The target is the 23S rRNA-intervening sequence protein from Burkholderiales.

Target sequence: MAIHSDLPIYRTGVQLLNLAVRAQVQMPRELKRQMGDKITQNCVDILELMALANAAQKQHRAEYLQALLTKQRAVTVMLRVVFDMRRLSPKLWAESVELLGSIGRQAGGWLKSADRKAPAA

Starting minibinder sequence: SEQEEIEKEMEEVLLSLEGFIMFKWMLLAYQGEANLDELYKKFSPEQVEEVRKKFNRVIKLLNQ

The predicted pose of the binder on its target:
Amino acid sequence: MAIHSDLPIYRTGVQLLNLAVRAQVQMPRELKRQMGDKITQNCVDILELMALANAAQKQHRAEYLQALLTKQRAVTVMLRVVFDMRRLSPKLWAESVELLGSIGRQAGGWLKSADRKAPAA
Amino acid sequence: SEQEEIEKEMEEVLLSLEGFIMFKWMLLAYQGEANLDELYKKFSPEQVEEVRKKFNRVIKLLNQ
């Protein structure tokens, strides 16, 4: 059953998870455990929050979107730290900025209109 | 490339709610936070094993 897979924000979220996997591959083993696992888990949580927000009644939708934006910020910070440590390629960092920015704009717009289902991209 | 194929497989798994639930649970189990056996209470062995094969390819990529 594919109820959330048509959402543009969800497709962007899957691309972010793919990026998190690529980033973890670049990390030395210790950093994979300390940062990579957390980044990857937060990216999965973001996808779950998108699906929950899509299915939610309006009184709960805003809560899920606020949680999503908090995790989007956390992923941004963690990837920035890895990039500043020279353990994330400039190409992957640039891609992460684009994906995280897109998610932030879409979730922010959705939060402003949380009494509706996800906006079209 | 093999990595692009794995990424496409992961995207396909995540298209359905069932695939997403199984993938997330397998990731939690891999990290020591959950028991994989719980999936067999909710999903058929065929469903679980199909996702598990794809999940294992992702894990191999993460550990190289």

All structures and changes in binding described here were computed, not measured.

The first variant combined binder mutations Leu15→Ser and Glu18→Ile. Leu15, in helix 1, made a backbone hydrogen bond with target Ser5, while Glu18, in helix 2, had no consistent partner. This variant was predicted to bind less strongly than the starting design, which remained the parent sequence. The variant could not be placed reliably on the target, and neither mutation could be blamed individually.

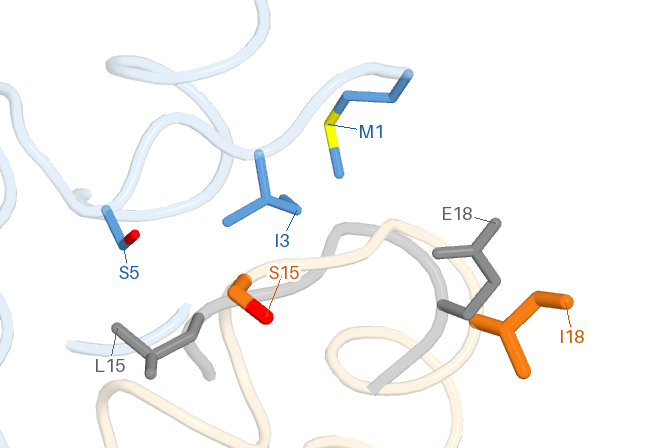
Leu15→Ser and Glu18→Ile near target Met1, Ile3 and Ser5, with old side chains gray, new ones orange and target residues blue. Throughout, dashed lines are the polar contacts of just the one model drawn; a bond that most other predictions lack is treated as absent in the text.

Phe20→Trp and Leu61→Val changed a helix 2 residue lying against target Val44, Leu47 and Glu48, and a helix 4 residue touching target Val25. Following these mutations, the binder was predicted to bind far less tightly. No dependable binding mode emerged. The indole may have been too bulky, the valine too short, or both.

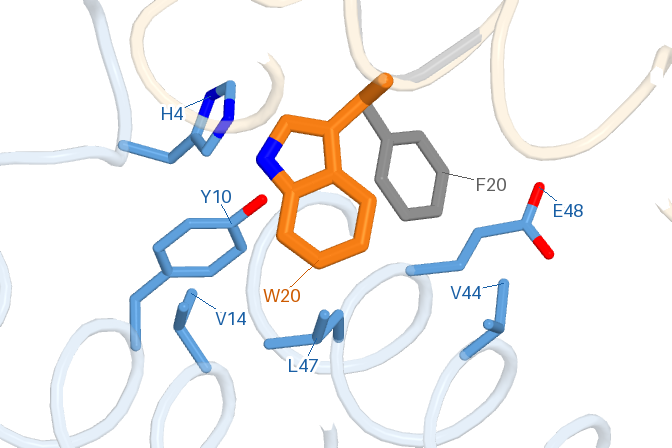
Phe20→Trp laid onto the parent pose, with target Tyr10, Val44, Leu47 and Glu48.

Leu15→Thr came with Tyr30→Ile, altering the backbone partner of target Ser5 and a helix 2 tyrosine that only grazed target Arg33. Predicted binding fell far short of the parent's. The complex was too uncertain to interpret, and the modest original contacts did not explain so large a loss.

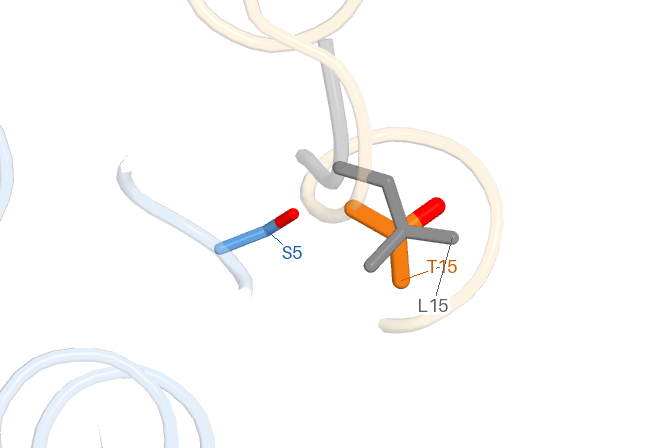
Leu15→Thr beside target Ser5.

The binder was then altered by Leu14→Phe, at a helix 1 residue that rested on target Val14 and made backbone hydrogen bonds with target His4 and Tyr10. Its modelled grip was greatly loosened, and it had no well-defined position on the target. With the main chain held so close, there was probably little room for a rigid aromatic ring.

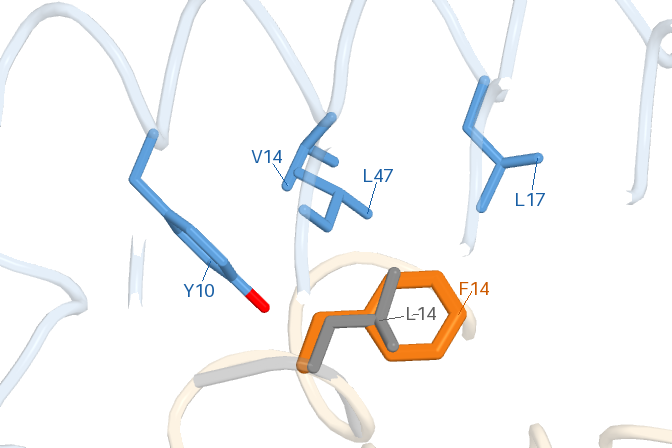
Leu14→Phe laid onto the parent pose, among target Tyr10, Val14, Leu17 and Leu47.

Asn63→Arg replaced a helix 4 residue that brushed target Arg29 and Arg33. The variant was expected to bind about as strongly as the parent and was not kept. The arginine found no lasting contact; this near the chain end, it could presumably turn away from the target's positive charges.

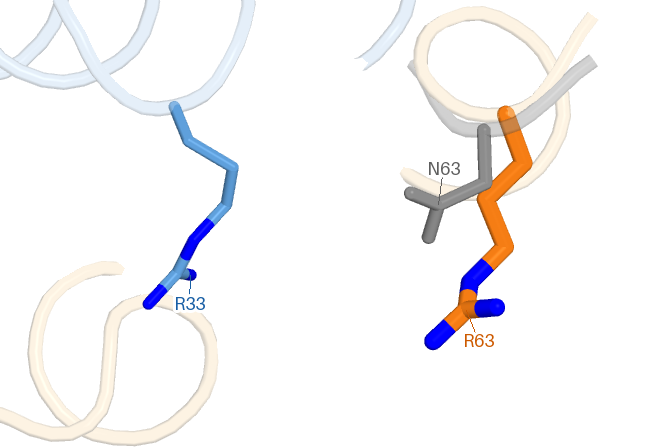
Asn63→Arg beside target Arg33.

Glu18→Arg was paired with Lys24→Ile in helix 2. Glu18 had no regular contact, whereas Lys24 lay across target Val44 and Glu48 and formed a salt bridge with the latter. After these mutations, the binder was expected to bind much less tightly, and its placement was unreliable. Losing the salt bridge was a plausible cause, although the charge reversal at position 18 could also have contributed.

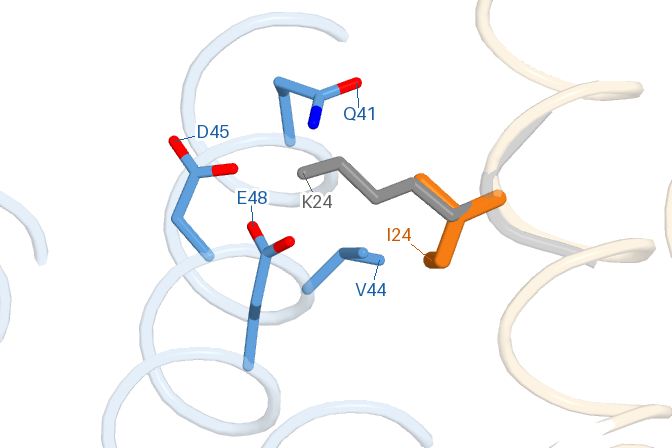
Lys24→Ile laid onto the parent pose, with target Gln41, Val44, Asp45 and Glu48.

Leu28→Ala trimmed a helix 2 side chain in marginal contact with target Gln41. Computed binding paralleled that of the parent sequence, which was retained. The alanine made no persistent contact, while binder Gln64 gained a backbone hydrogen bond with target Lys32. The leucine apparently contributed little in this background.

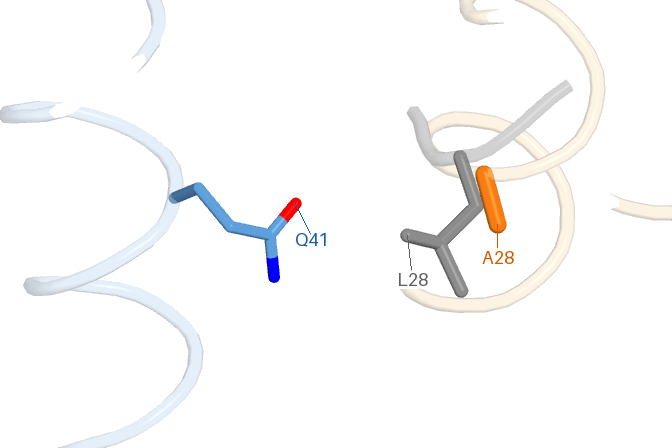
Leu28→Ala beside target Gln41.

Leu62→Ile reshaped a helix 4 residue that sat against target Val21 and Gln24 and made a backbone hydrogen bond with target Lys32. The predicted grip tightened greatly, and this variant became the parent sequence. Ile62 kept exactly the same partners, so the contacts alone did not explain the gain. Branching at the β-carbon may have fitted the same hydrophobic volume more snugly against the target helix.

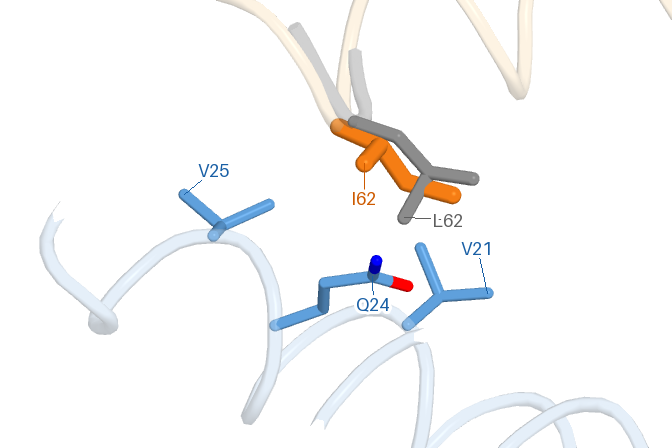
Leu62→Ile with target Val21, Gln24 and Val25.

Glu33→Trp changed a binder loop residue that hydrogen-bonded to target Gln41. The variant was predicted to bind far less strongly than its Ile62 parent. Tryptophan found no stable partner, although binder Gln31 gained contact with target Asp37. The likely cost was trading a hydrogen bond for a large ring with nothing on the target to rest against.

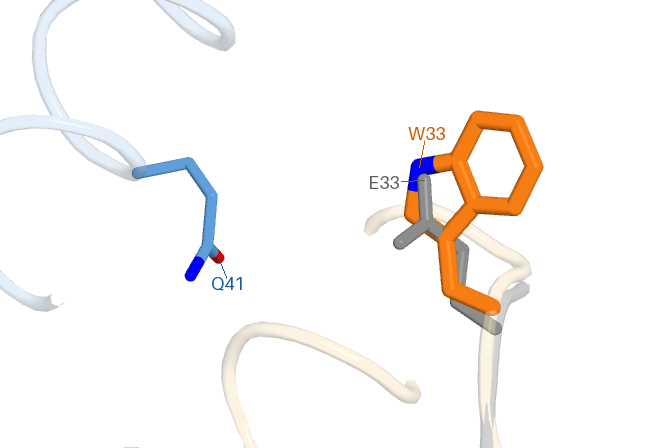
Glu33→Trp beside target Gln41.

Val58→Phe enlarged a helix 4 side chain touching target Val21. With this mutation, the binder was predicted to hold the target much less tightly. Phe58 still reached Val21, and binder Leu27, Leu61 and Gln64 gained contacts, but those from binder Met10, Leu15 and Leu17 to target Asn18, Ser5 and His4, respectively, disappeared. The ring may have acted as a wedge, lifting another part of the interface.

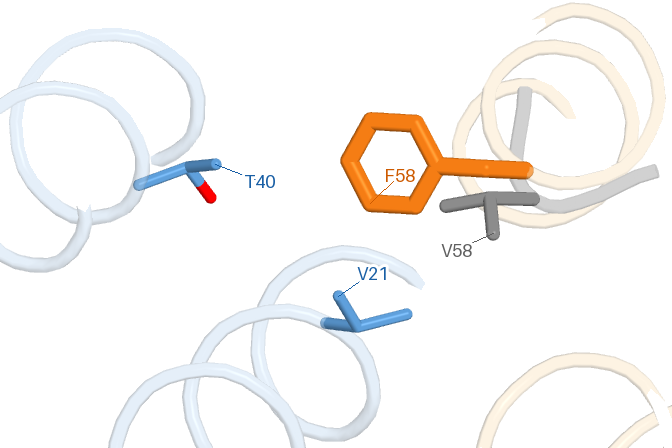
Val58→Phe with target Val21 and Thr40.

Glu11→Leu replaced a helix 1 glutamate that leaned on target Val14 and hydrogen-bonded to target Asn18. In modelled binding, the variant underperformed the parent by a wide margin, and no convincing complex formed. Leucine cannot make a side-chain hydrogen bond, which suggested that this polar interaction helped to position the helix.

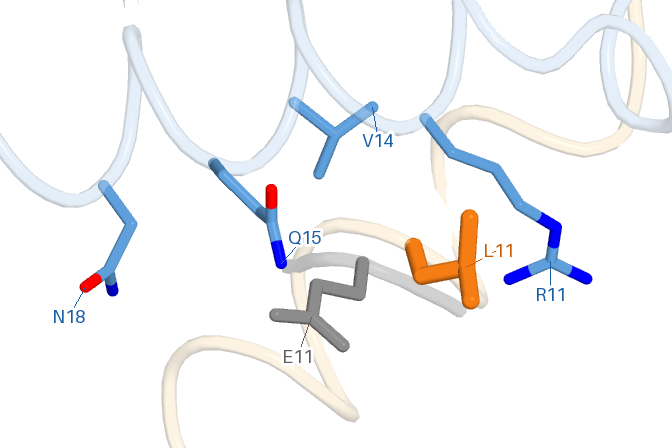
Glu11→Leu with target Arg11, Val14, Gln15 and Asn18.

Phe20→Leu removed the binder's aromatic ring from target Val44, Leu47 and Glu48. The computed grip was thereby tightened, and Leu20 joined Ile62 in the parent sequence. Leu20 itself touched only Leu47, but binder Leu14, Phe23 and Leu27 now reached target Leu47, Val44 and Gln41, respectively. A smaller residue probably let its neighbours settle closer, consistent with the poor showing of the variant containing Trp20.

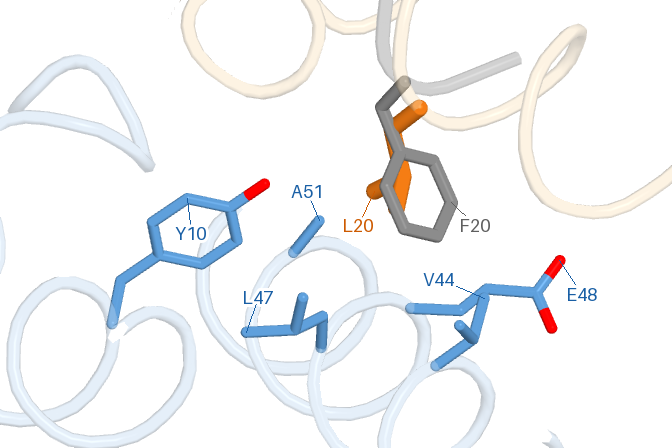
Phe20→Leu with target Tyr10, Val44, Leu47, Glu48 and Ala51.

Gln31→Lys altered a helix 2 residue that lay against target Asp37 and hydrogen-bonded to its backbone. The variant was predicted to bind about as strongly as the parent and was set aside. Lysine only skimmed target Asp37 and Gln41, forming no salt bridge. Either the original hydrogen bond was worth little, or a loose charge attraction may have compensated for it.

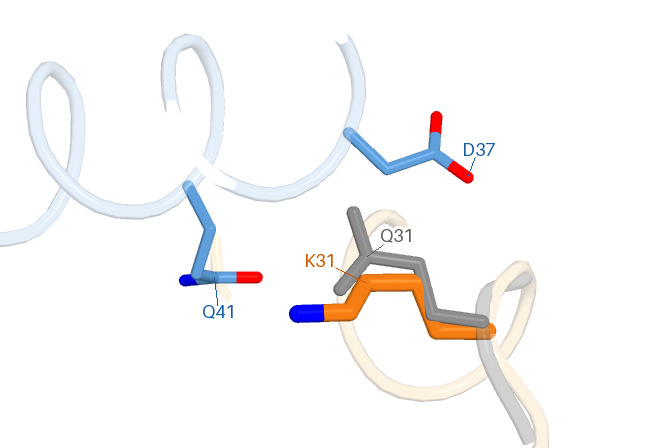
Gln31→Lys with target Asp37 and Gln41.

Met10→Tyr replaced the helix 1 methionine spanning target Leu17, Asn18 and Val21. Following this mutation, the binder was expected to bind about as tightly as before, so Met10 stayed. Tyrosine gave up Val21 but kept the other partners and hydrogen-bonded to Asn18. Binder Leu61 gained contact with target Val25, while binder Leu14 and Leu17 lost packing, and these changes seemed to cancel.

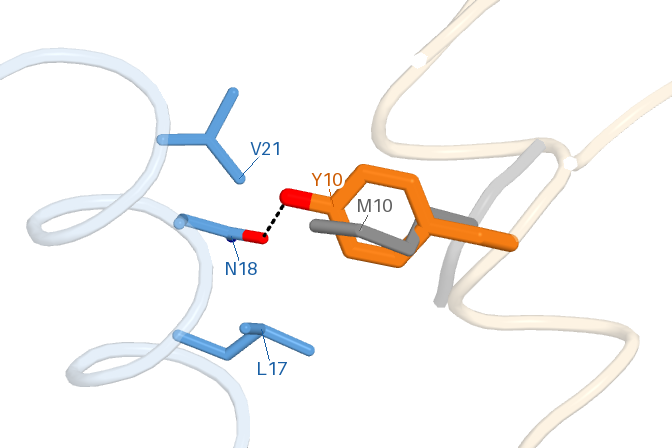
Met10→Tyr with target Leu17, Asn18 and Val21.

Ile62→Tyr changed the binder residue that contacted target Val21 and Gln24 and made the backbone hydrogen bond with target Lys32. Predicted binding lagged far behind the parent's. Tyrosine lay on target Val21, Arg22 and Val25, without the Lys32 bond. New contacts appeared elsewhere, but binder Glu7 lost its hold on target Asn18 and Arg22, and binder Met10 left target Leu17. The ring was probably too large for the site that isoleucine occupied.

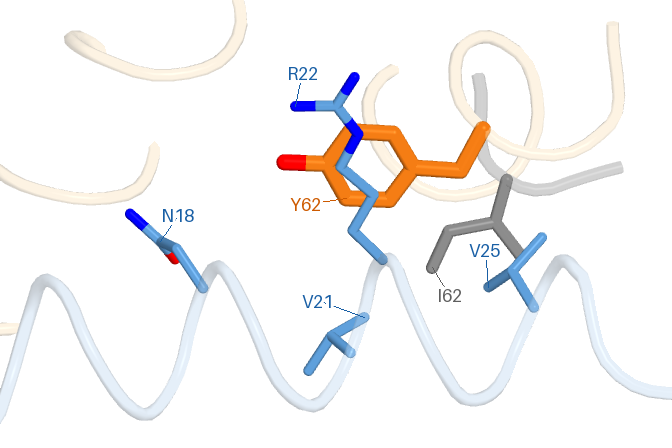
Ile62→Tyr with target Asn18, Val21, Arg22 and Val25, the parent binder laid onto the new pose.

Another variant combined Ile62→Tyr with Leu17→Glu. Binder Leu17, in helix 2, rested on target His4, while Ile62 engaged target Val21, Gln24 and Lys32. The modelled grip was greatly weakened. Glu17 scarcely reached target Met1, and Tyr62 again lay on target Val21, Arg22 and Val25. The binder shifted, gaining hydrogen bonds from Gln31 to target Gln24 and Thr40 but losing contacts with target Ser5, Val44 and Leu47. Since tyrosine alone had caused a large predicted loss, the glutamate's effect remained unclear.

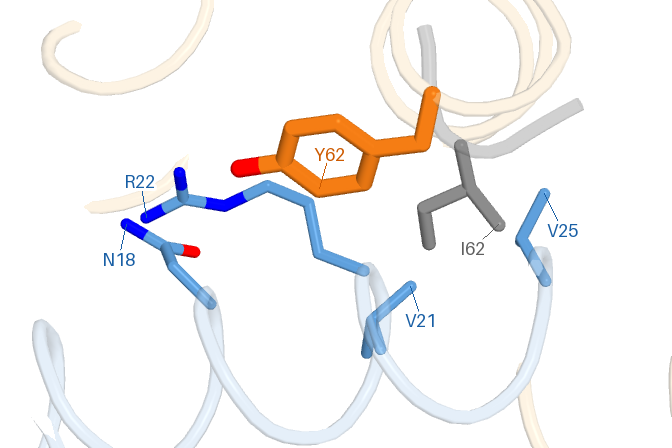
Ile62→Tyr in the double variant, with target Asn18, Val21, Arg22 and Val25 and the parent binder laid onto the new pose.

Glu7→Leu and Gln31→Leu were introduced together. Glu7, in helix 1, touched target Asn18 and formed a salt bridge with target Arg22; Gln31 contacted target Asp37 and hydrogen-bonded to its backbone. The variant was predicted to bind more strongly, and both mutations entered the parent sequence. Leu7 covered target Asn18, Val21 and Arg22, and Leu31 met target Asp37 and Gln41. Binder Glu33 regained its hydrogen bond to target Gln41 and Leu61 reached target Val25, although binder Leu28 lost contact with Gln41. Broader packing, including against the carbon portions of polar side chains, may have outweighed the lost polar bonds, but neither leucine was tested alone.

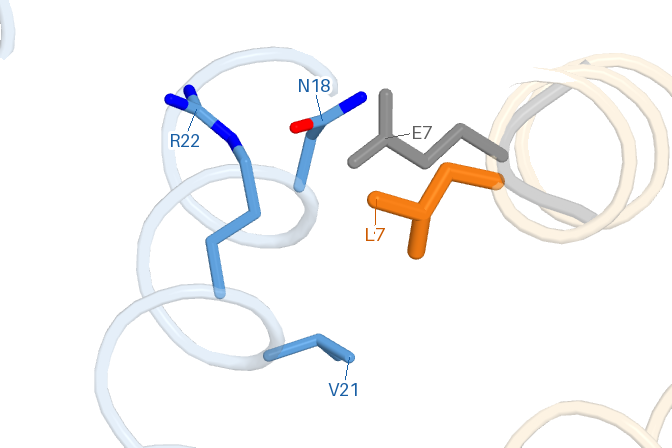
Glu7→Leu with target Asn18, Val21 and Arg22.

Leu15→His replaced the binder leucine that touched target Ser5 and made a backbone hydrogen bond with it. Computed binding matched that of the parent, and the mutation was not carried forward. Histidine preserved both interactions, though binder Glu11 lost a hydrogen bond to target Gln15. A backbone contact may tolerate a side chain of similar bulk; the serine and threonine variants had fared worse, but each carried a second mutation.

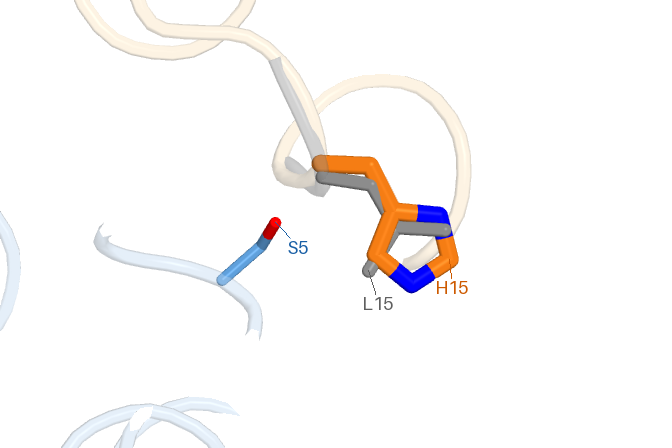
Leu15→His beside target Ser5.

The best design overall carried Glu7→Leu, Phe20→Leu, Gln31→Leu and Leu62→Ile. It had a confidently modelled interface and was predicted to bind far better than the starting design.

Final sequence: SEQEEILKEMEEVLLSLEGLIMFKWMLLAYLGEANLDELYKKFSPEQVEEVRKKFNRVIKLINQ

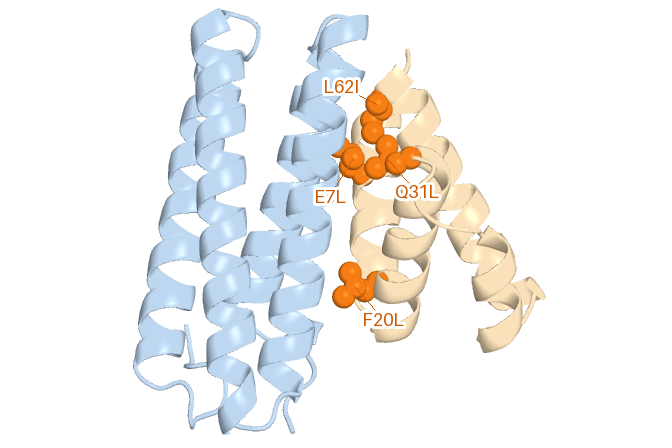
The final complex, with the target pale blue, the binder pale orange and the side chains that differ from the start as orange spheres.

The predictions favored aliphatic side chains of moderate size against this target's helices. Around target Val21 and Val25, that meant binder Leu7, Met10, Val58, Leu61 and especially Ile62. Along target Asp37 to Glu48, it meant binder Leu20, Leu27 and Leu31, alongside the aromatic Phe23, with Leu7 and Leu31 supported only as a pair. The favored binder also kept its polar anchors: Glu11 to target Gln15 and Asn18, Lys24 to target Asp45 and Glu48, Glu33 to target Gln41, and the backbone hydrogen bonds at binder positions 14, 15 and 62.

The binder tolerated Tyr10, His15, Ala28, Lys31 and Arg63 without predicted gain. The models argued against aromatic rings at binder positions 14, 58 and 62, preferred leucine to a ring at 20, and disfavored the hydrophobic replacements tried for Glu11 and Glu33.